The target is an HPr domain-containing protein from Candidatus Omnitrophota. Its site consists of the edge of an N-terminal β-strand and the face of a neighbouring helix.

Target sequence: MSKKVIVEVVIKNPQGLHARPAAMFVQIASKYNSNIALQKGEERVNGKSIMGILTLGIEQNAKVVLEADGDDAAEVVTELTQLLTKESME

The binder is an 87-residue minibinder with this starting sequence: NDNNMPPIILIIIFGEGGEEFNFIGKNRREAKVILKVAALLAKLADASRETLERELEKLIANYTESQKALAREVFYTIVDGLERAAQ

Computed backbone of the complex, before any changes:
């Protein structure tokens, strides 16, 4: 059964989604079969692409939309939302 | 505190029928509870209501009372909604 989960979230990491958090994001996203997109404003990128995520230039307090479409969408969104809302990436 | 934490808006869409369920997590912990219930229901989509209820109670056994209340609210909102849509 396919399903879609869409989450609107504000980034809490003081450093935004810089190289280390972006790499963690892709590592998590790549474990799942769902199609994943991350959007800031009108810019939408493949959530499994490190270059895509880095081009968004996400800062602290940015509002982003995370979308997953697939049978494991809720599982991957669970992990990614936890990452995006952490106040520290250590 | 809740005043300093932006809410997390979740839209969960099940199946090819496209039934849409909207929830707001006041913080990341609530969002996690909501998504865990959604994942359970997606995994056991063909299970009986009794089986789903049993698996929910296993999932939330170590949650706080407020987390259990949220989980059950989400569960029954989705299950009752899907049953109405299916007739």
């Amino acid at each position: 059964m396919s399903k879609k989960v869409i989450v609107e979230v504000v980034i809490k990491n003081p450093q935004g989604l810089h190289a280390r958090p972006a790499a963690m994001f892709v590592q998590i996203a790549s474990k799942y079969n769902s199609n994943i997109a991350l959007q800031k404003g009108e810019e939408r990128v493949n959530g499994k692409s490190i270059m895509g995520i880095l081009t968004l230039g996400i800062e602290q307090n940015a509002k982003v939309v995370l979308e997953a479409d697939g049978d494991d969408a809720a599982e991957v969104v669970t992990e990614l939302t936890q990452l995006l809302t952490k106040e520290s990436m250590e | 505190n809740d005043n300093n934490m932006p809410p997390i808006i979740l839209i969960i869409i099940f199946g090819e029928g496209g039934e849409e369920f909207n929830f707001i997590g006041k913080n990341r912990r609530e969002a996690k509870v909501i998504l865990k219930v959604a994942a359970l229901l997606a995994k056991l989509a063909d299970a009986s209501r009794e089986t789903l209820e049993r698996e929910l109670e296993k999932l939330i056994a170590n949650y706080t009372e407020s987390q259990k209340a949220l989980a059950r609210e989400v569960f029954y909102t989705i299950v009752d909604g899907l049953e109405r849509a299916a007739q």

All structures and binding effects described here are computed, and none has been measured.

The binder's first strand pairs with the target's, with backbone hydrogen bonds from binder Ile9, Ile11, Ile13 and the loop residue Gly15 to target Glu8, Ile6, Lys4 and Ser2, respectively. Its first helix lies against the target helix. Each mutation is made in the binder and judged against the current lead, the best design so far.

L35T, in the first helix, is predicted to be neutral. Leucine rests against target Val77 and Thr78. The shorter threonine gives up Val77 but hydrogen-bonds to Thr78, while binder Ala39 picks up target Ala74. These gains may offset the loss, and the starting design remains the lead.

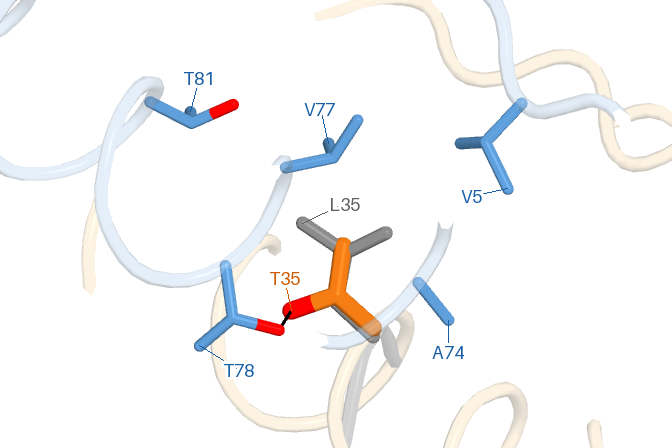
L35T, with the old side chain in gray, the new one in orange, and target Val5, Ala74, Val77, Thr78 and Thr81 in blue. These views use one predicted model apiece and draw its polar contacts as dashes; some don't hold up in repeat predictions, and the text doesn't count them.

R28L, in the same helix, is predicted to be harmless. Arginine hydrogen-bonds to target Gln82 and Thr85, whereas leucine simply lies against Thr81 and Gln82. Binder Lys32 gains a hydrogen bond to Gln82, perhaps compensating, and binder Ile8 loses Thr81. The mutation is not kept.

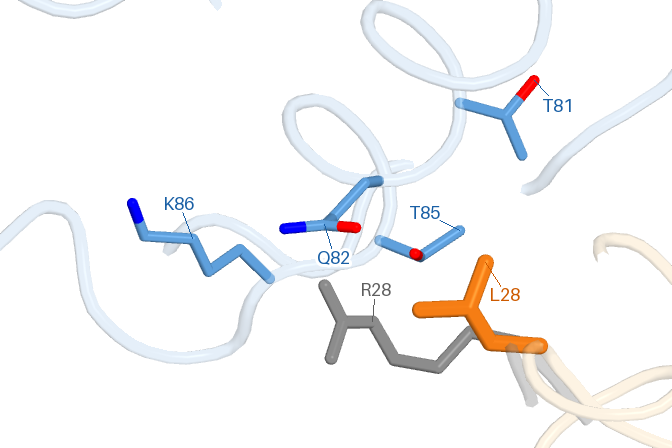
R28L beside target Thr81, Gln82, Thr85 and Lys86.

The strand mutation I9K is predicted to improve binding. Both residues pair with the backbone of target Glu8 and lean against it, and binder Pro6 loses target Lys12. A polar side chain probably suits the acidic neighbour better than isoleucine does, although no salt bridge is seen. This mutant becomes the current lead.

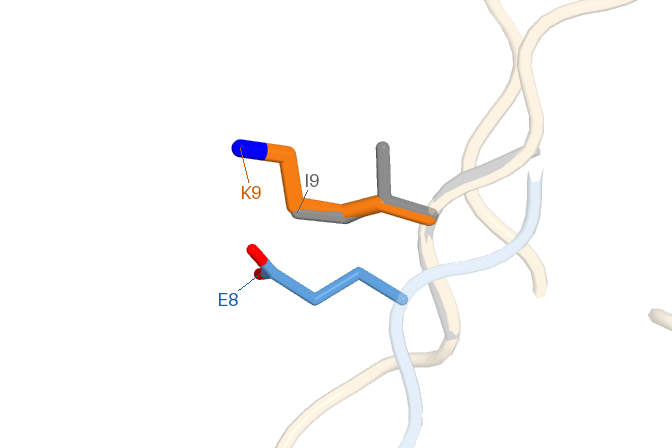
I9K opposite target Glu8.

At the next strand position, L10I is superior by the score and is carried forward. Leucine and isoleucine both contact target Val7, and the only other change is that binder Met5 leaves target Lys12. The contacts do not explain the gain.

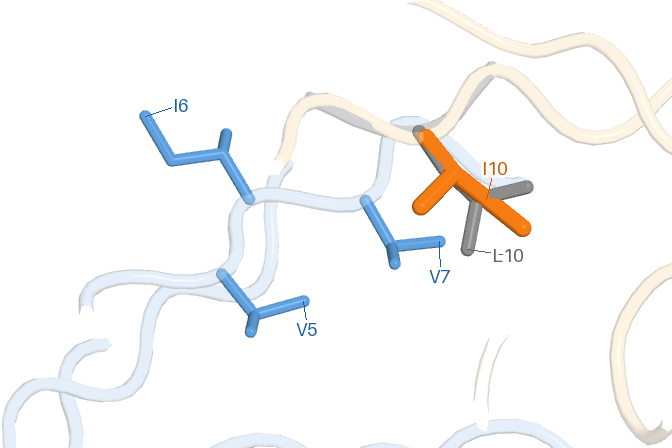
L10I with target Val5, Ile6 and Val7.

I12W, further along the strand, is predicted to be strongly deleterious. Isoleucine only grazes target Lys4, while tryptophan presses on Val5, and binder Phe14 moves from target Lys3 to Met1. The indole may be too bulky to fit without disturbing its neighbours. The current lead remains I9K+L10I.

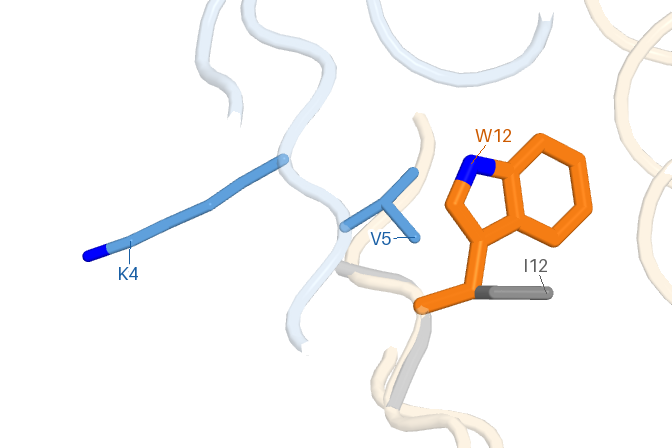
I12W near target Lys4 and Val5.

The K9N mutant is level with the current lead by the score. Asparagine keeps the backbone pairing with target Glu8 and replaces lysine's packing with another hydrogen bond to that residue. This suggests that polarity can serve here without a positive charge. Lysine stays.

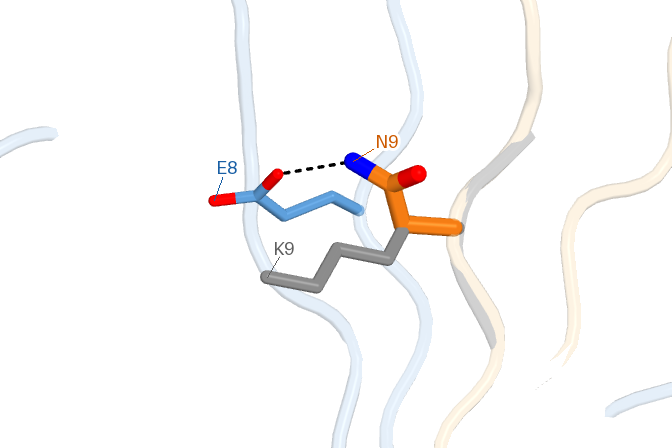
K9N opposite target Glu8.

In the loop after the strand, G15H is predicted to be neutral. Glycine's backbone hydrogen bond to target Ser2 disappears, and histidine finds no lasting partner. Binder Ile12 gains target Val5 as binder Phe14 loses target Lys3. This end of the pairing appears dispensable, though glycine is retained.

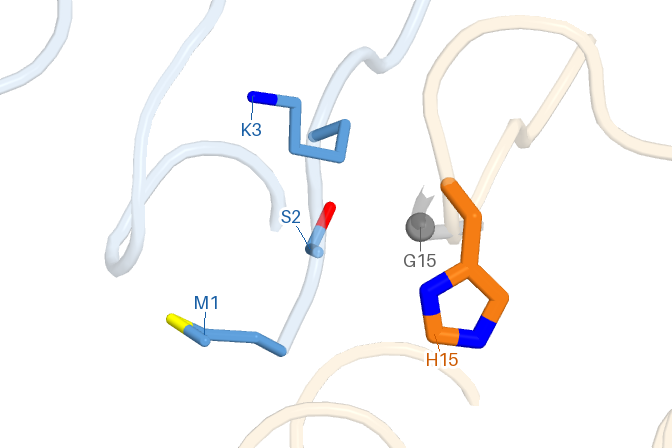
G15H with target Met1, Ser2 and Lys3.

K9Y is predicted to impair binding severely. Lysine pairs with target Glu8, but tyrosine lies against target Val9, Thr81 and Thr85 in a shifted pose. Binder Ile10 takes over the pairing with Glu8 and cedes target Val7 to binder Ile11, while binder Met5 and Pro6 lose contacts. The ring may favor a more hydrophobic setting and so pull the strand out of register.

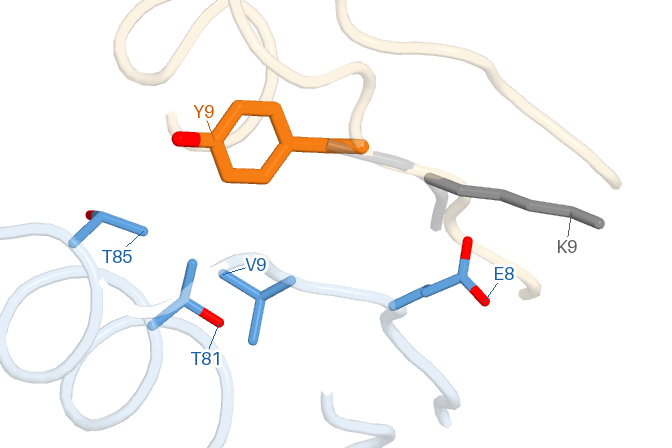
K9Y with target Glu8, Val9, Thr81 and Thr85.

The loop mutation A45Y is predicted to be harmless but is not adopted. Neither alanine nor tyrosine holds a consistent target contact in this comparison, so the ring seems to add little. Elsewhere, binder Met5 regains target Lys12.

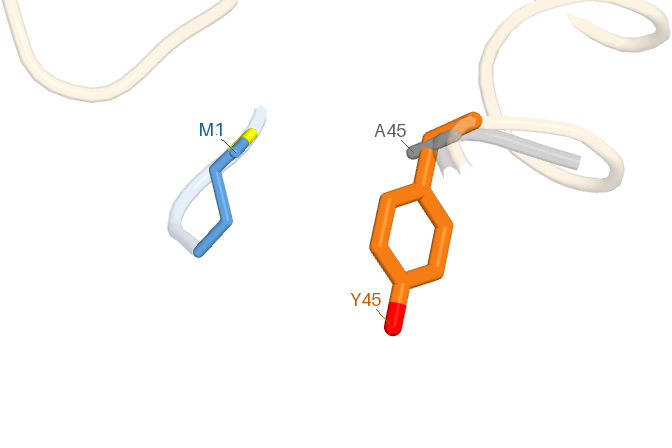
A45Y with target Met1.

P6V, in the loop before the strand, leaves predicted binding about the same. Proline touches target Val10 and Lys12, and valine keeps only Val10. Neither the rigid ring nor its contact with Lys12 appears essential.

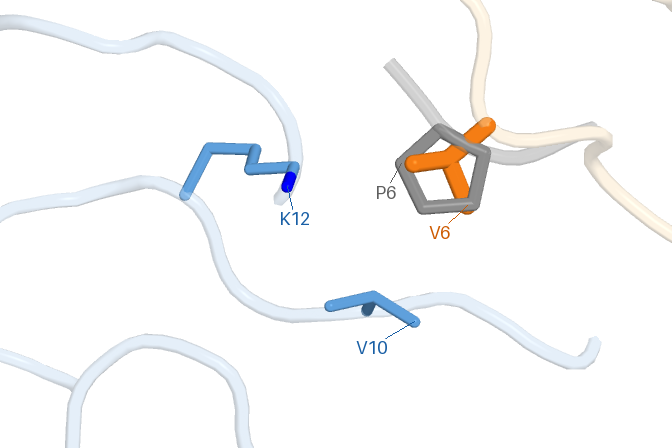
P6V beside target Val10 and Lys12.

I10M is neither superior nor inferior by the score. Methionine meets target Val7 as isoleucine does. Since this unbranched side chain serves about as well, the preference of β-branched residues for strands cannot alone explain isoleucine's advantage over leucine.

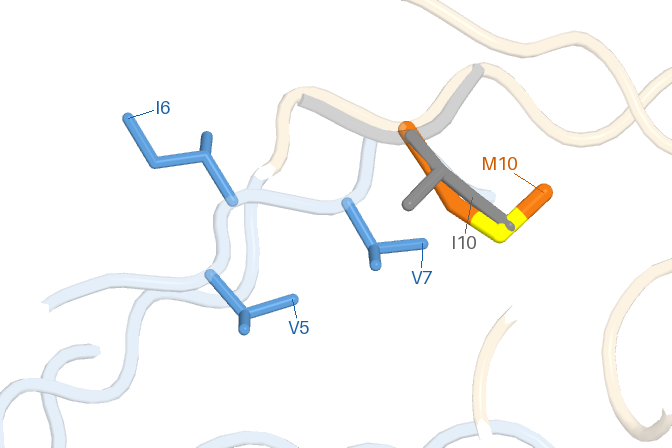
I10M with target Val5, Ile6 and Val7.

On the first helix, K32R is predicted to be neutral. Both lysine and arginine only brush target Thr78 and Gln82 here, so exchanging one long cation for another probably changes little.

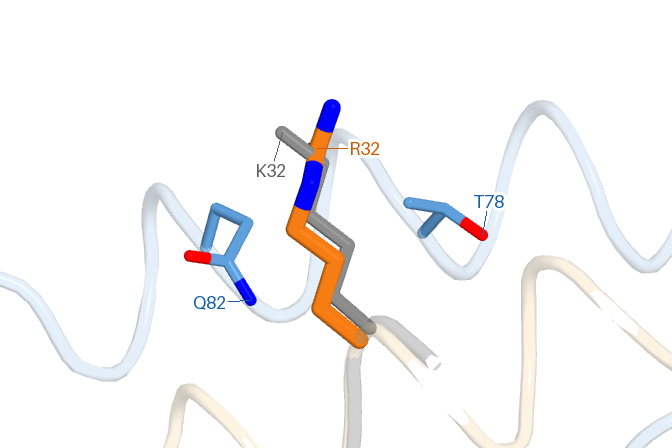
K32R near target Thr78 and Gln82.

The strand mutation I13L is predicted to be harmless. Leucine preserves both the backbone hydrogen bond and the packing with target Lys4, which suggests that either aliphatic shape fits.

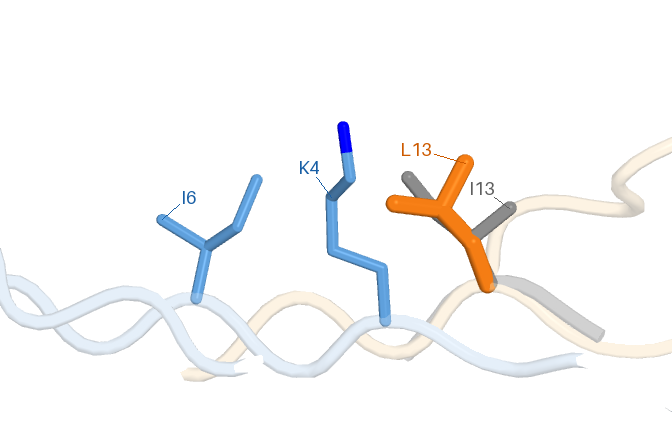
I13L beside target Lys4 and Ile6.

I8E, near the start of the strand, is predicted to be very harmful. Isoleucine sits against target Thr81, whereas the glutamate mutant cannot be placed on the target with confidence. The cost of burying a charge between the target's strand and helix is a plausible cause, but there are no reliable contacts to confirm it.

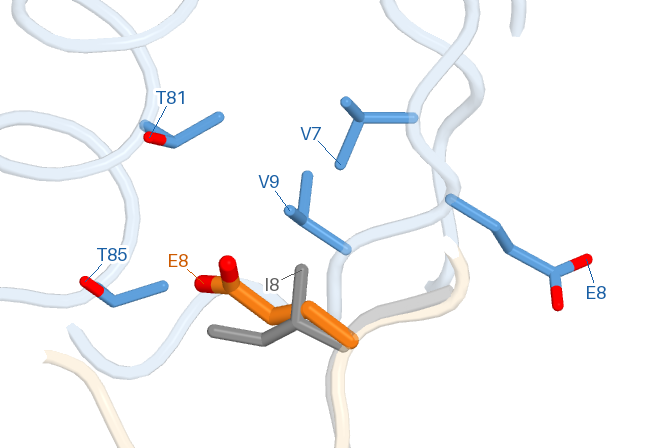
I8E with target Val7, Glu8, Val9, Thr81 and Thr85.

The helix mutant A38L is far inferior by the score. Leucine, like alanine, scarcely reaches target Ala74. Binder Ile12 gains target Val5, but binder Arg28 loses the hydrogen bond from its backbone to target Gln82. The extra bulk may alter how the helix sits, though the local contacts do not establish this.

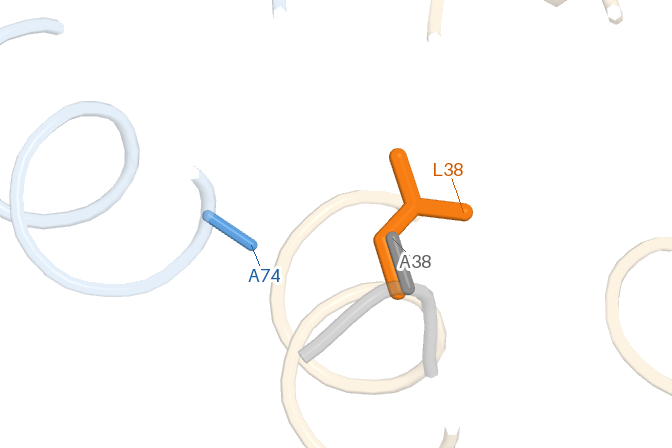
A38L near target Ala74.

At the end of the strand, F14P is predicted to be neutral. Phenylalanine lies on target Lys3, while proline makes only glancing contact with Ser2 and Lys3, and binder Ile12 gains target Val5. Proline often disrupts strands but may be tolerated so close to the loop. The current lead is still I9K+L10I.

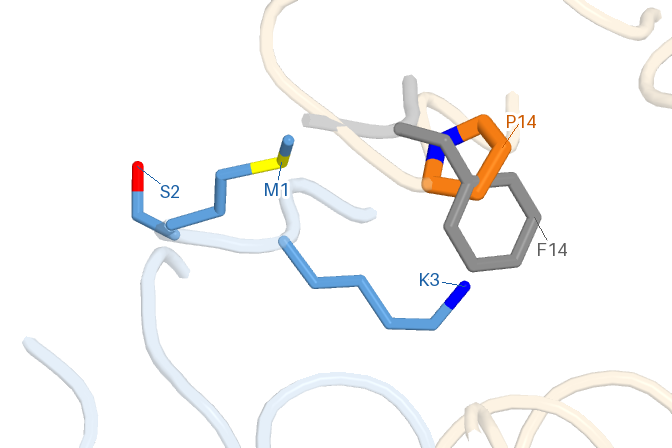
F14P with target Met1, Ser2 and Lys3.

A42F, in the first helix, is predicted to improve binding greatly. Alanine touches only target Lys3. Phenylalanine spreads across target Lys3, Lys4, Val5, Ala73 and Ala74, and its backbone hydrogen-bonds to Lys3. Binder Ile12 gains target Val5, and binder Phe14 and Glu16 reach target Met1, while binder Ala39 loses target Glu75. The ring probably fills space between the target's strand and helix that alanine leaves empty. The mutation is kept.

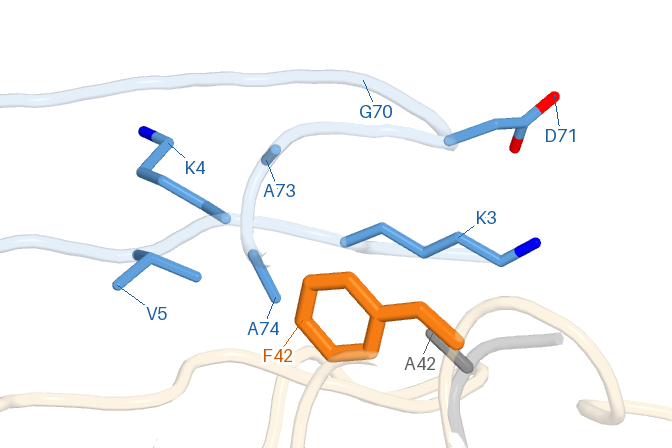
A42F with target Lys3, Lys4, Val5, Gly70, Asp71, Ala73 and Ala74.

The best design overall is I9K+L10I+A42F. It is far superior to the start by the score, and its interface is predicted with confidence.

Final sequence: NDNNMPPIKIIIIFGEGGEEFNFIGKNRREAKVILKVAALLFKLADASRETLERELEKLIANYTESQKALAREVFYTIVDGLERAAQ

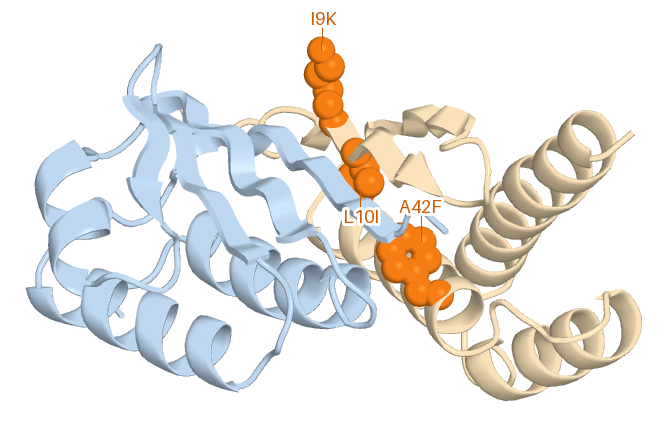
The final complex, with the target in pale blue, the binder in pale orange and the side chains of I9K+L10I+A42F as orange spheres.

The predictions favor a binder that pairs in register with the target's strand and covers the adjacent helix. The backbones of binder positions 9, 11 and 13 pair with target Glu8, Ile6 and Lys4. Position 9 does best with a polar side chain such as lysine or asparagine, position 10 with isoleucine or methionine against target Val7, and positions 8 and 12 with isoleucine. On the binder helix, positions 28 and 35 accept either hydrogen-bonding or nonpolar residues, and the largest predicted gain comes from phenylalanine at 42, bridging the target's strand and helix. The loop positions tested are tolerant.

The predictions disfavor glutamate at position 8, tyrosine at 9, tryptophan at 12 and leucine at 38. Added bulk appears to pay only where the target has room to receive it.